# An antibody Fv against glutaredoxin

The starting design was an antibody Fv with its heavy CDR-H2 loop lying along a helical face of glutaredoxin and its light chain against a neighboring target loop.

Target: MQPVEIYSSPLCGFCHAAKRLLKQKGVNFSEINVLAQPARKSEMLKRANGRHTVPQIFVGKTHVGGYDELSALERAGKLDALLGK

Starting Fv: VH: EVQLQESGPSLVKPSQTLSLTCSVTGDSISNYYWSWIRKFPGNKLEYMGYIITLDVALYHPSLKSRISITRDTSKNQHYLQLSSVTTEDTATYYCANRGLSYWGEGTLVTVSA VL: DIVLTQSPATLSVTPGDSVSLSCRASQSISSYLHWYQQKSHESPRLLIKYASTRASGIPSRFSGSGSGTDFTLSINSVETEDFGMYFCQQSLGAIRTFGGGTKLEIK

Here is the predicted structure of the unmutated complex.
């Protein structure tokens, strides 16, 4: 089971959608609130190759991207394998 | 340094499938997500779509029924297929990374009877 | 679709002039706006990312500003190598969109 991390902010609809999908998969994930911890936004920018939008989702060393990418993996039936389920 | 090169036929007949290859050197394609962009006569650019991890692709809605973006990590290549082409698909086709900071040289594809 | 409208369509200038190119978005895109240069027979080159950050290797005469819907690319003291097409591009949407371009040409 690879660790899952999500960079998010409180009023982000796509962040809520991403977390809901991950919860439906039954995986534990770390949430990094970039509004509450502004220094962690700089961390996100480095890890996401300069992408500024939330959410940004990482599974182990793999940068998935945001909700569009996460949901595309789910629709393709490939998200469970990525998560190690 | 990452370098990209498009290859494929320069002339395609209407109703055929346009097929292009992007060859990548200088790094593994597994480390990036990859895009296709085209530039029409008159200098209009269109982002066609991109491929992400596990060979999943996302496409411009107007192309979704006709487009396929795939990759072969063993050859360090990614591919564009555009089916049922018309003369309006005549354009210069570019491959690029998702961040659009690395671009291929571009290849002109003409769709003509 | 997020529509980007560039103006003017053409700028005719003499080397040494300073110019500004405009890009307006149909909805707020925060600072997710990037600028590209494309010279004849070349691929696009990234100049400015995230409205105001110069890409690696880009001369300091290029600068960007703006946020929300209105963005500007400025070139202080245009050089002969700067003539060509300039495009803005937004990265808020998963599917990127480009402006129609501004041609910078010698007067």
């Amino acid at each position: 089971m690879q660790p899952v991390e999500i960079y998010s902010s409180p009023l982000c609809g796509f962040c809520h959608a991403a977390k809901r999908l991950l919860k439906q998969k039954g995986v534990n994930f770390s949430e990094i609130n970039v509004l509450a911890q502004p220094a962690r936004k700089s961390e996100m920018l480095k890890r996401a190759n300069g992408r500024h939008t939330v959410p940004q989702i990482f599974v182990g060393k793999t940068h998935v991207g945001g909700y569009d990418e996460l949901s595309a993996l789910e629709r393709a039936g490939k998200l469970d394998a990525l998560l190690g389920k | 340094e990452v370098q990209l090169q498009e290859s494929g036929p320069s002339l395609v007949k209407p109703s055929q499938t346009l097929s292009l290859t992007c060859s990548v050197t200088g790094d593994s394609i597994s480390n990036y997500y990859w895009s296709w962009i085209r530039k029409f006569p008159g200098n209009k650019l269109e982002y066609m779509g991109y491929i992400i991890t596990l060979d999943v692709a996302l496409y411009h809605p107007s192309l979704k029924s006709r487009i396929s973006i795939t990759r072969d990590t063993s050859k360090n290549q990614h591919y564009l297929q555009l089916s049922s082409v018309t003369t309006e698909d005549t354009a210069t086709y570019y491959c690029a990374n998702r961040g659009l900071s690395y671009w291929g040289e571009g290849t002109l594809v003409t769709v003509s009877a | 679709d997020i529509v980007l409208t560039q103006s003017p369509a053409t700028l005719s200038v003499t080397p040494g002039d300073s110019v500004s190119l405009s890009c307006r978005a149909s909805q707020s895109i925060s600072s997710y706006l990037h600028w590209y240069q494309q010279k004849s027979h070349e691929s696009p080159r990234l100049l400015i990312k995230y409205a105001s950050t110069r890409a690696s290797g880009i001369p300091s005469r290029f600068s960007g500003s703006g946020s929300g819907t209105d963005f500007t690319l400025s070139i202080n003291s245009v050089e002969t190598e700067d003539f060509g097409m300039y495009f803005c591009q937004q990265s808020l949407g998963a599917i990127r969109t480009f402006g129609g371009g501004t041609k910078l040409e010698i007067k």

All structures here were modeled, so every effect on binding is a prediction and not a measurement. Numbering is sequential along each chain, and residues not labeled heavy or light belong to the target.

Heavy Ile52, Thr53, Leu54 and Val56 surrounded the target's Leu73. Heavy Tyr50 hydrogen-bonded to Glu69, while light Tyr32 and Tyr50 held the loop from Gly50 to Thr53.

## The strand and the acidic helix

The first mutant had tryptophan in place of heavy Tyr33, a CDR-H1 residue that hydrogen-bonded to the backbone of His63. Predicted affinity was higher, and this became the current lead. The tryptophan gave up that bond but packed against His63, Val64 and Glu69, suggesting that broad coverage of the strand was worth more.

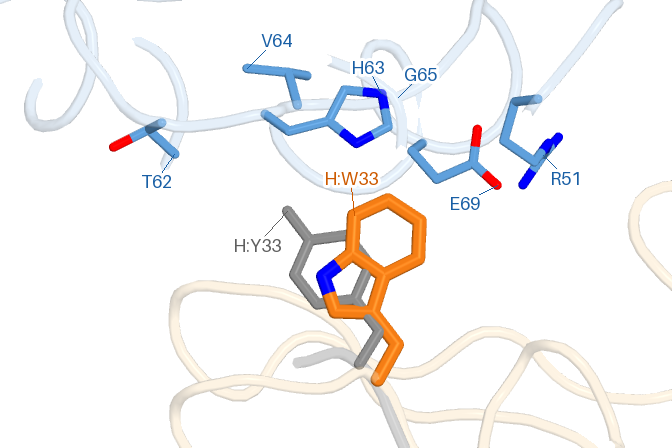
Tryptophan in place of heavy Tyr33 near His63, Val64 and Glu69, with the old side chain gray, the new one orange and target residues blue. Here and below, any dashes link polar atoms that lie close in one sampled model; only those that persist from model to model count as bonds in the text.

Next came serine in place of light Ala94, which rested on Asp68 from CDR-L3. Predicted binding was essentially unchanged, so alanine stayed. The hydroxyl added a hydrogen bond to Asp68, perhaps only repaying the cost of displacing water.

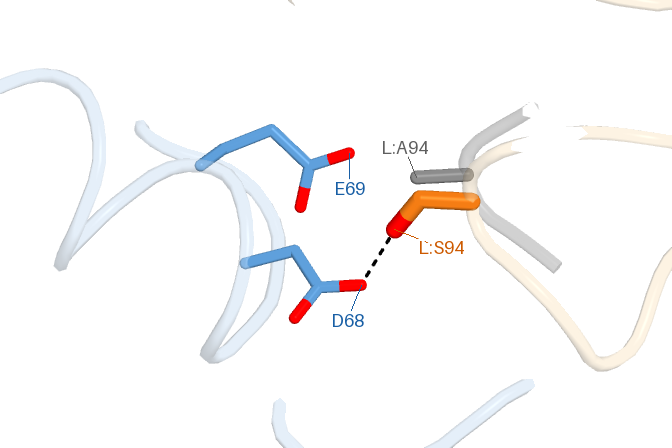
Serine in place of light Ala94, beside Asp68 and Glu69.

## The helical face and the adjoining loop

One mutant combined glutamine in place of heavy Ile52, which touched Glu69, with phenylalanine in place of heavy Leu54, which lay against Leu73, Lys78 and Leu82. Predicted affinity was far lower. No reliable complex emerged, leaving no contacts to show which replacement mattered.

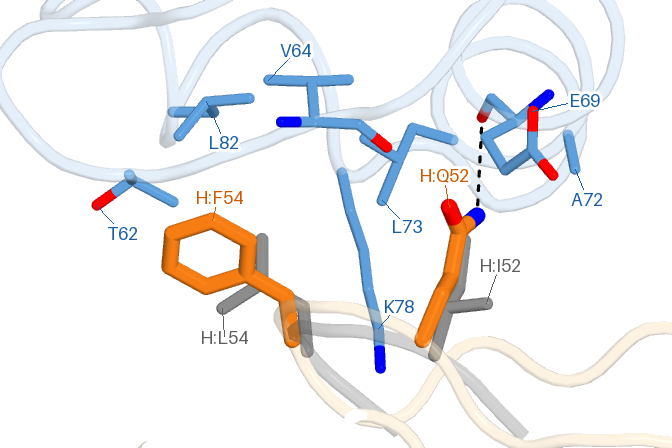
Glutamine in place of heavy Ile52 and phenylalanine in place of heavy Leu54, near Glu69, Leu73, Lys78 and Leu82.

Leucine in place of heavy Ile52 was tried with arginine in place of light Tyr32 and glutamine in place of light Tyr50. The isoleucine had contacted Glu69, and the tyrosines had hydrogen-bonded to the backbone at His52 and Thr53, and at Gly50, respectively. Predicted binding was greatly reduced. Some packing survived at each position, but those hydrogen bonds vanished. Removing both rings may have left the loop poorly supported, though no replacement was isolated.

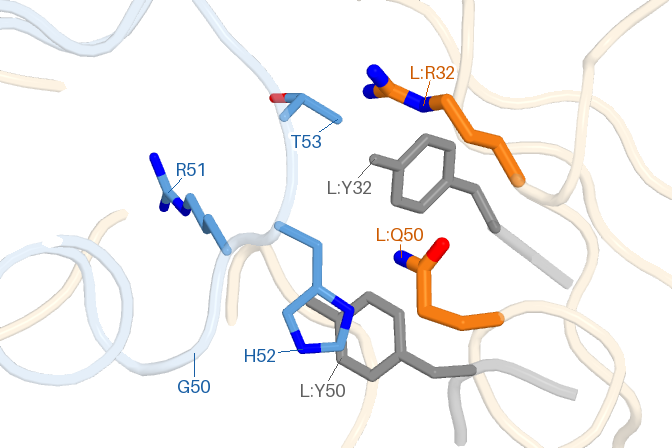
Arginine in place of light Tyr32 and glutamine in place of light Tyr50, beside the loop from Gly50 to Thr53.

Heavy Leu58 sat on Asp68 and Ala72. With phenylalanine in its place, predicted affinity was much lower. The model could not position the Fv with confidence; possibly the rigid ring was too bulky so near the helix.

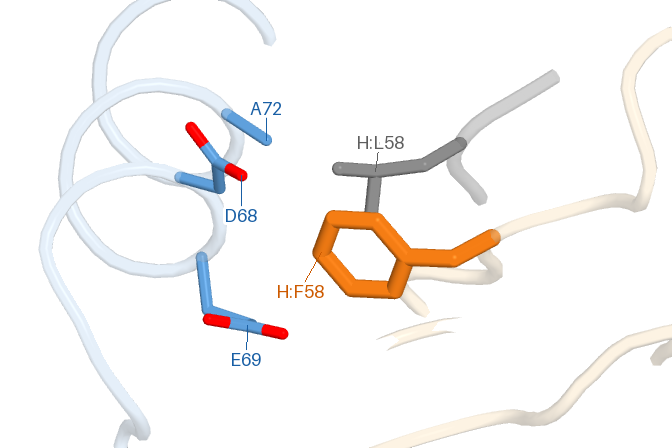
Phenylalanine in place of heavy Leu58, near Asp68, Glu69 and Ala72.

Another mutant had valine in place of heavy Ile52 by Glu69, tyrosine in place of heavy Leu54 by Lys78 and Leu82, and isoleucine in place of light Leu92, which grazed Thr53. Predicted binding was sharply reduced. The valine scarcely reached Glu69, and the light isoleucine remained peripheral. The tyrosine kept Leu73 but shifted toward Thr62 and Val64, losing Leu82 and a backbone hydrogen bond to Lys78. The loop probably fitted the helix less snugly.

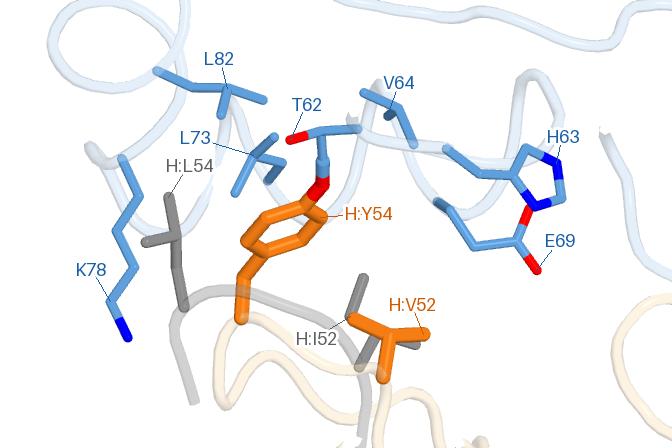
Valine in place of heavy Ile52 and tyrosine in place of heavy Leu54, with Thr62, Val64, Glu69 and Leu73.

Asparagine in place of heavy Asp55, which brushed Lys78, was paired with isoleucine in place of heavy Val56, which packed on Ala72 and Leu73. Predicted affinity was far lower here. Without a trustworthy binding arrangement, lost charge and added bulk both remained possible explanations.

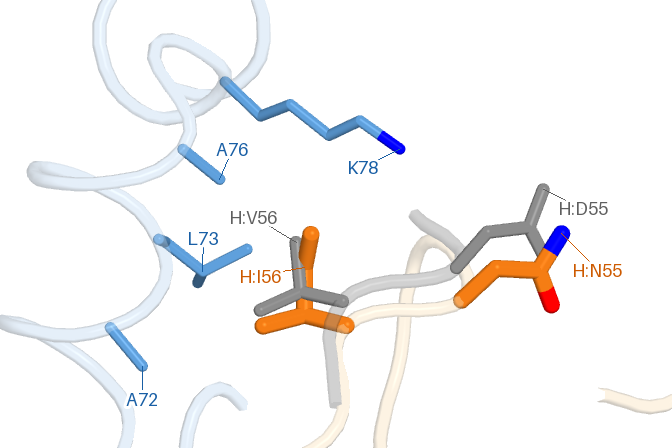
Asparagine in place of heavy Asp55 and isoleucine in place of heavy Val56, near Ala72, Leu73 and Lys78.

## Around Arg51 and the strand

The next mutant had arginine in place of heavy Tyr32, aspartate in place of heavy Gly99, and histidine in place of light Tyr32. Only the light tyrosine had made steady contact, at His52 and Thr53. Predicted binding was improved, and all three replacements entered the current lead. Heavy Asp99, in CDR-H3, formed a salt bridge with Arg51, while heavy Arg32 made no lasting contact. Light His32 kept the packing without the hydrogen bonds, so those were apparently dispensable. The gain could not be assigned to one change.

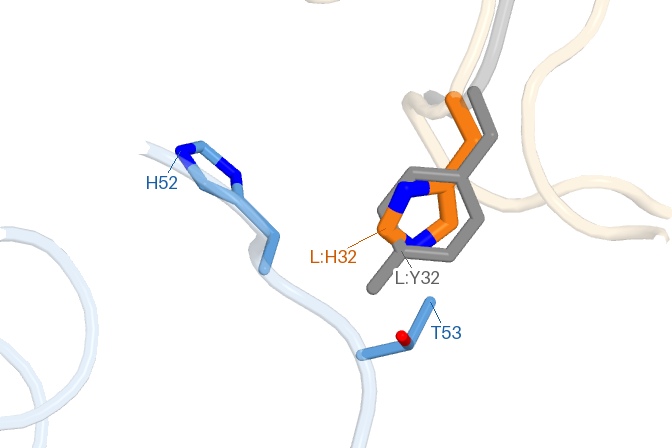
Histidine in place of light Tyr32, beside His52 and Thr53.

Heavy Trp33 now spanned Arg51, His63, Val64, Gly65 and Glu69, and heavy Tyr50 still bonded to Glu69. With asparagine in place of the tryptophan and lysine in place of the tyrosine, predicted affinity was drastically lower. The complex was too uncertain to interpret, though losing both rings plausibly hollowed out the interface.

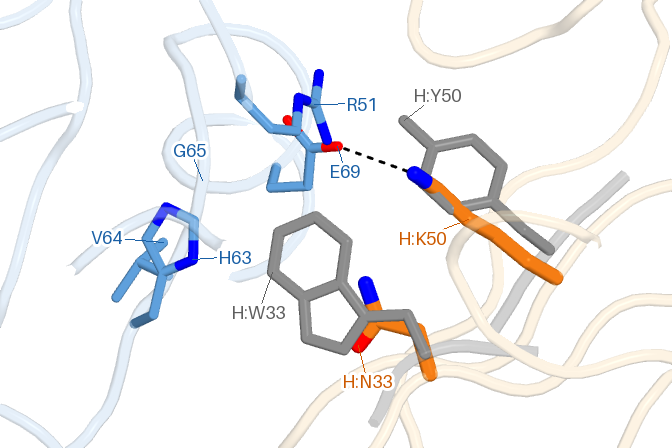
Asparagine in place of heavy Trp33 and lysine in place of heavy Tyr50, near Arg51, His63 and Glu69.

Threonine in place of heavy Trp33 altered that broad contact on its own. Predicted binding was greatly reduced. The threonine made no steady contact with the target, supporting the idea that this position needed a large side chain.

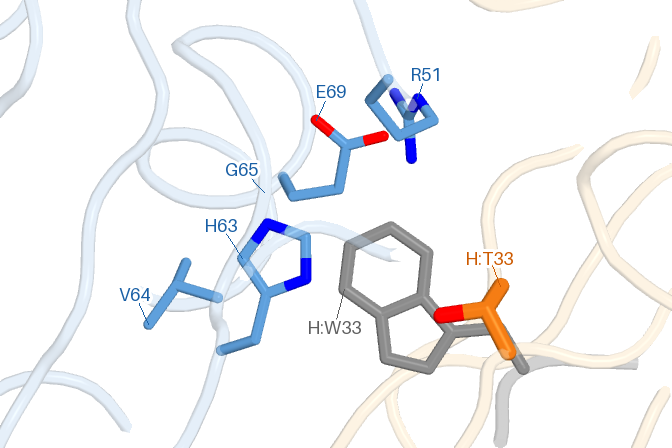
Threonine in place of heavy Trp33, with Arg51, His63, Val64, Gly65 and Glu69.

Glutamine in place of heavy Asp99, the partner of Arg51, came with serine in place of light Tyr50, which bonded to Gly50 and packed on His52. Predicted affinity was about the same, and the current lead stood. Both new residues only skimmed the target, so neither the salt bridge nor the Gly50 bond appeared essential.

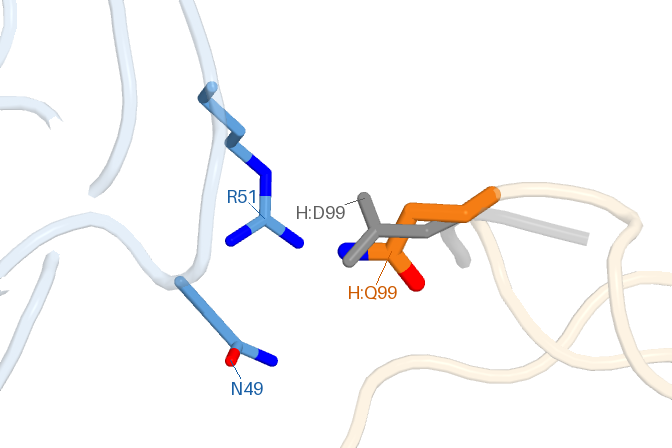
Glutamine in place of heavy Asp99, near Asn49 and Arg51.

A further mutant had tyrosine in place of heavy Trp33 on the strand, phenylalanine in place of heavy Val56 on Ala72, Leu73 and Ala76, and glutamine in place of heavy Asp99 at Arg51. Predicted affinity was much lower, with no dependable pose. Since the glutamine had been tolerated before, weaker strand coverage or crowding at the helix seemed likelier causes.

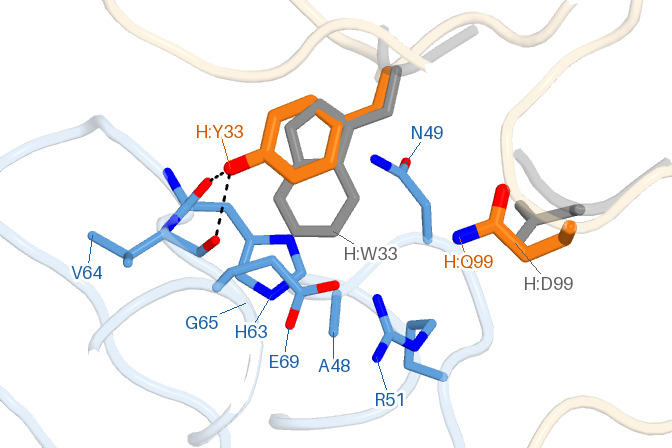
Tyrosine in place of heavy Trp33 and glutamine in place of heavy Asp99, near Asn49, Arg51 and His63.

## CDR-H2, CDR-H3 and their neighbors

Serine in place of heavy Leu54, isoleucine in place of heavy Leu58 and isoleucine in place of heavy Arg98 were tested together. The leucines had covered the helical face from Asp68 to Leu82. The arginine had formed a salt bridge with Glu69 while sitting near the like-charged Arg51. Predicted binding was heavily reduced. The serine hardly reached Leu73, Lys78 or Leu82, heavy Ile58 kept only Ala72, and heavy Ile98 touched Asn49. Thinner hydrophobic packing probably contributed.

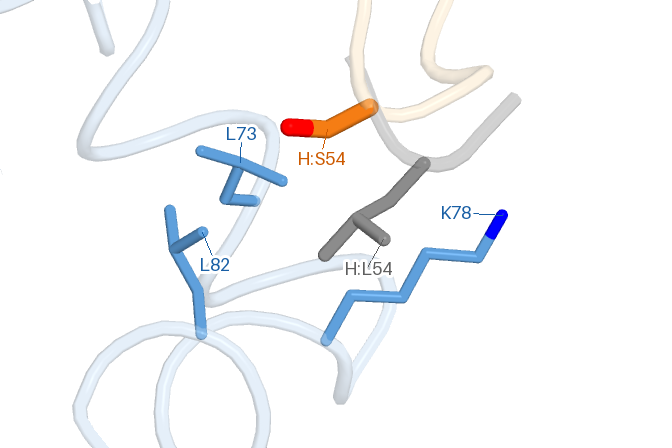
Serine in place of heavy Leu54, with Leu73, Lys78 and Leu82.

Tyrosine in place of heavy Arg98, between Arg51 and Glu69, was combined with serine in place of light Ala94, on Asp68. Predicted affinity was higher, making this the current lead. Heavy Tyr98 packed on Arg51 and hydrogen-bonded to it. Light Ser94 bonded to both Arg51 and Asp68, heavy Tyr50 gained a bond to Arg51, and heavy Trp33 reached Asn49. Serine alone had been neutral earlier, so the tyrosine or the pairing probably helped, exchanging repulsion for a polar network.

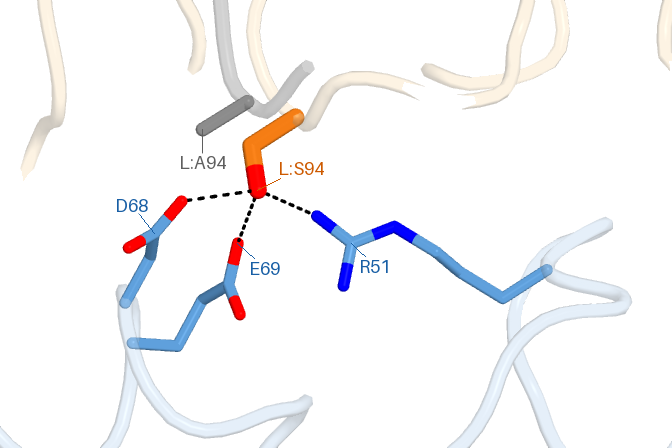
Serine in place of light Ala94, with Arg51, Asp68 and Glu69.

Valine in place of heavy Thr53, which packed on Thr62 and Leu73, accompanied glycine in place of light Ser30, which had no steady contact. Predicted binding was effectively unchanged, and neither was kept. The similarly shaped valine made the same contacts, suggesting the hydroxyl mattered little. The glycine stayed out of the interface.

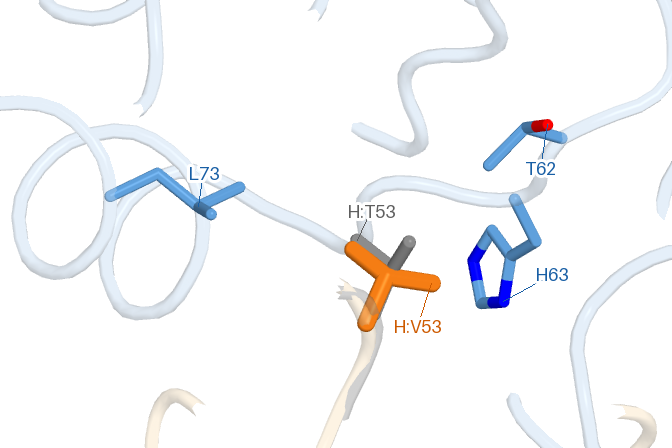
Valine in place of heavy Thr53, near Thr62, His63 and Leu73.

Arginine in place of heavy Leu58, on Asp68, Glu69 and Ala72, was tried with threonine in place of heavy Tyr98, on Arg51. Predicted binding was reduced. The arginine gained a salt bridge with Asp68 but approached the positive Arg75. The threonine bonded to the Asn49 backbone instead of Arg51, and heavy Tyr50 also lost its Arg51 bond. These costs may have outweighed the new salt bridge.

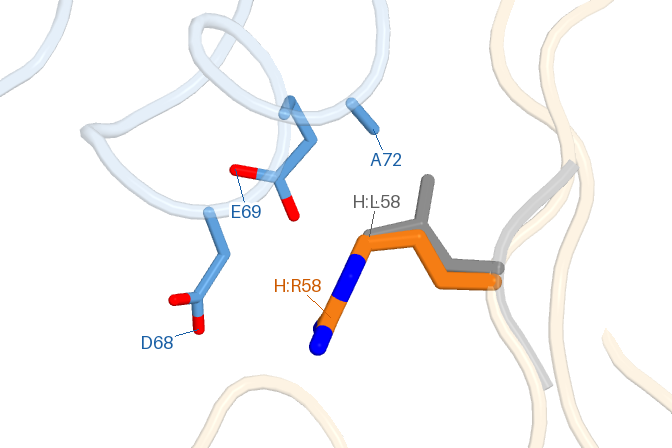
Arginine in place of heavy Leu58, beside Asp68, Glu69 and Ala72.

## What this surface favors

The best design carried heavy Arg32, Trp33, Tyr98 and Asp99 with light His32 and Ser94. Its modeled interface was confident, and its predicted affinity was far higher than the starting design's.

Final Fv: VH: EVQLQESGPSLVKPSQTLSLTCSVTGDSISNRWWSWIRKFPGNKLEYMGYIITLDVALYHPSLKSRISITRDTSKNQHYLQLSSVTTEDTATYYCANYDLSYWGEGTLVTVSA VL: DIVLTQSPATLSVTPGDSVSLSCRASQSISSHLHWYQQKSHESPRLLIKYASTRASGIPSRFSGSGSGTDFTLSINSVETEDFGMYFCQQSLGSIRTFGGGTKLEIK

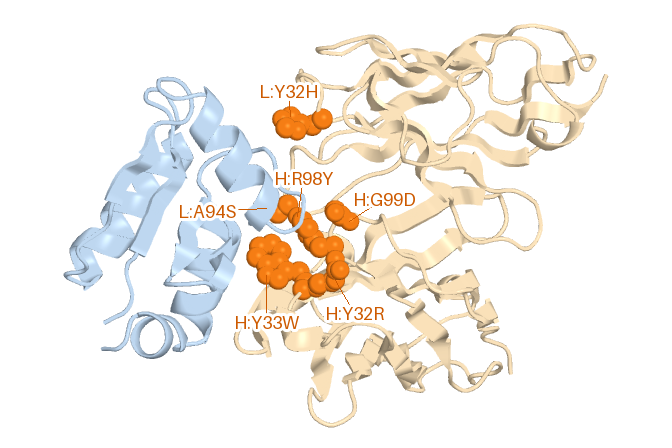
The final complex, with glutaredoxin pale blue, the Fv pale orange and side chains differing from the start as orange spheres.

The predictions favored a large aromatic at heavy 33, with tryptophan covering the His63 strand. Around Arg51, they favored neutral hydrogen-bonding partners: tyrosines at heavy 50 and 98, alongside serine at light 94. On the helical face, they favored keeping the aliphatic heavy Ile52, Leu54, Val56 and Leu58, although most replacements there were tested only in combination. Heavy 53, heavy 99 and light 50 looked more tolerant.

The changes to avoid, by these predictions, were small residues at heavy 33 and aromatic bulk at heavy 58, and probably also at heavy 54 and 56. An added hydrogen bond or salt bridge did not by itself guarantee better predicted binding.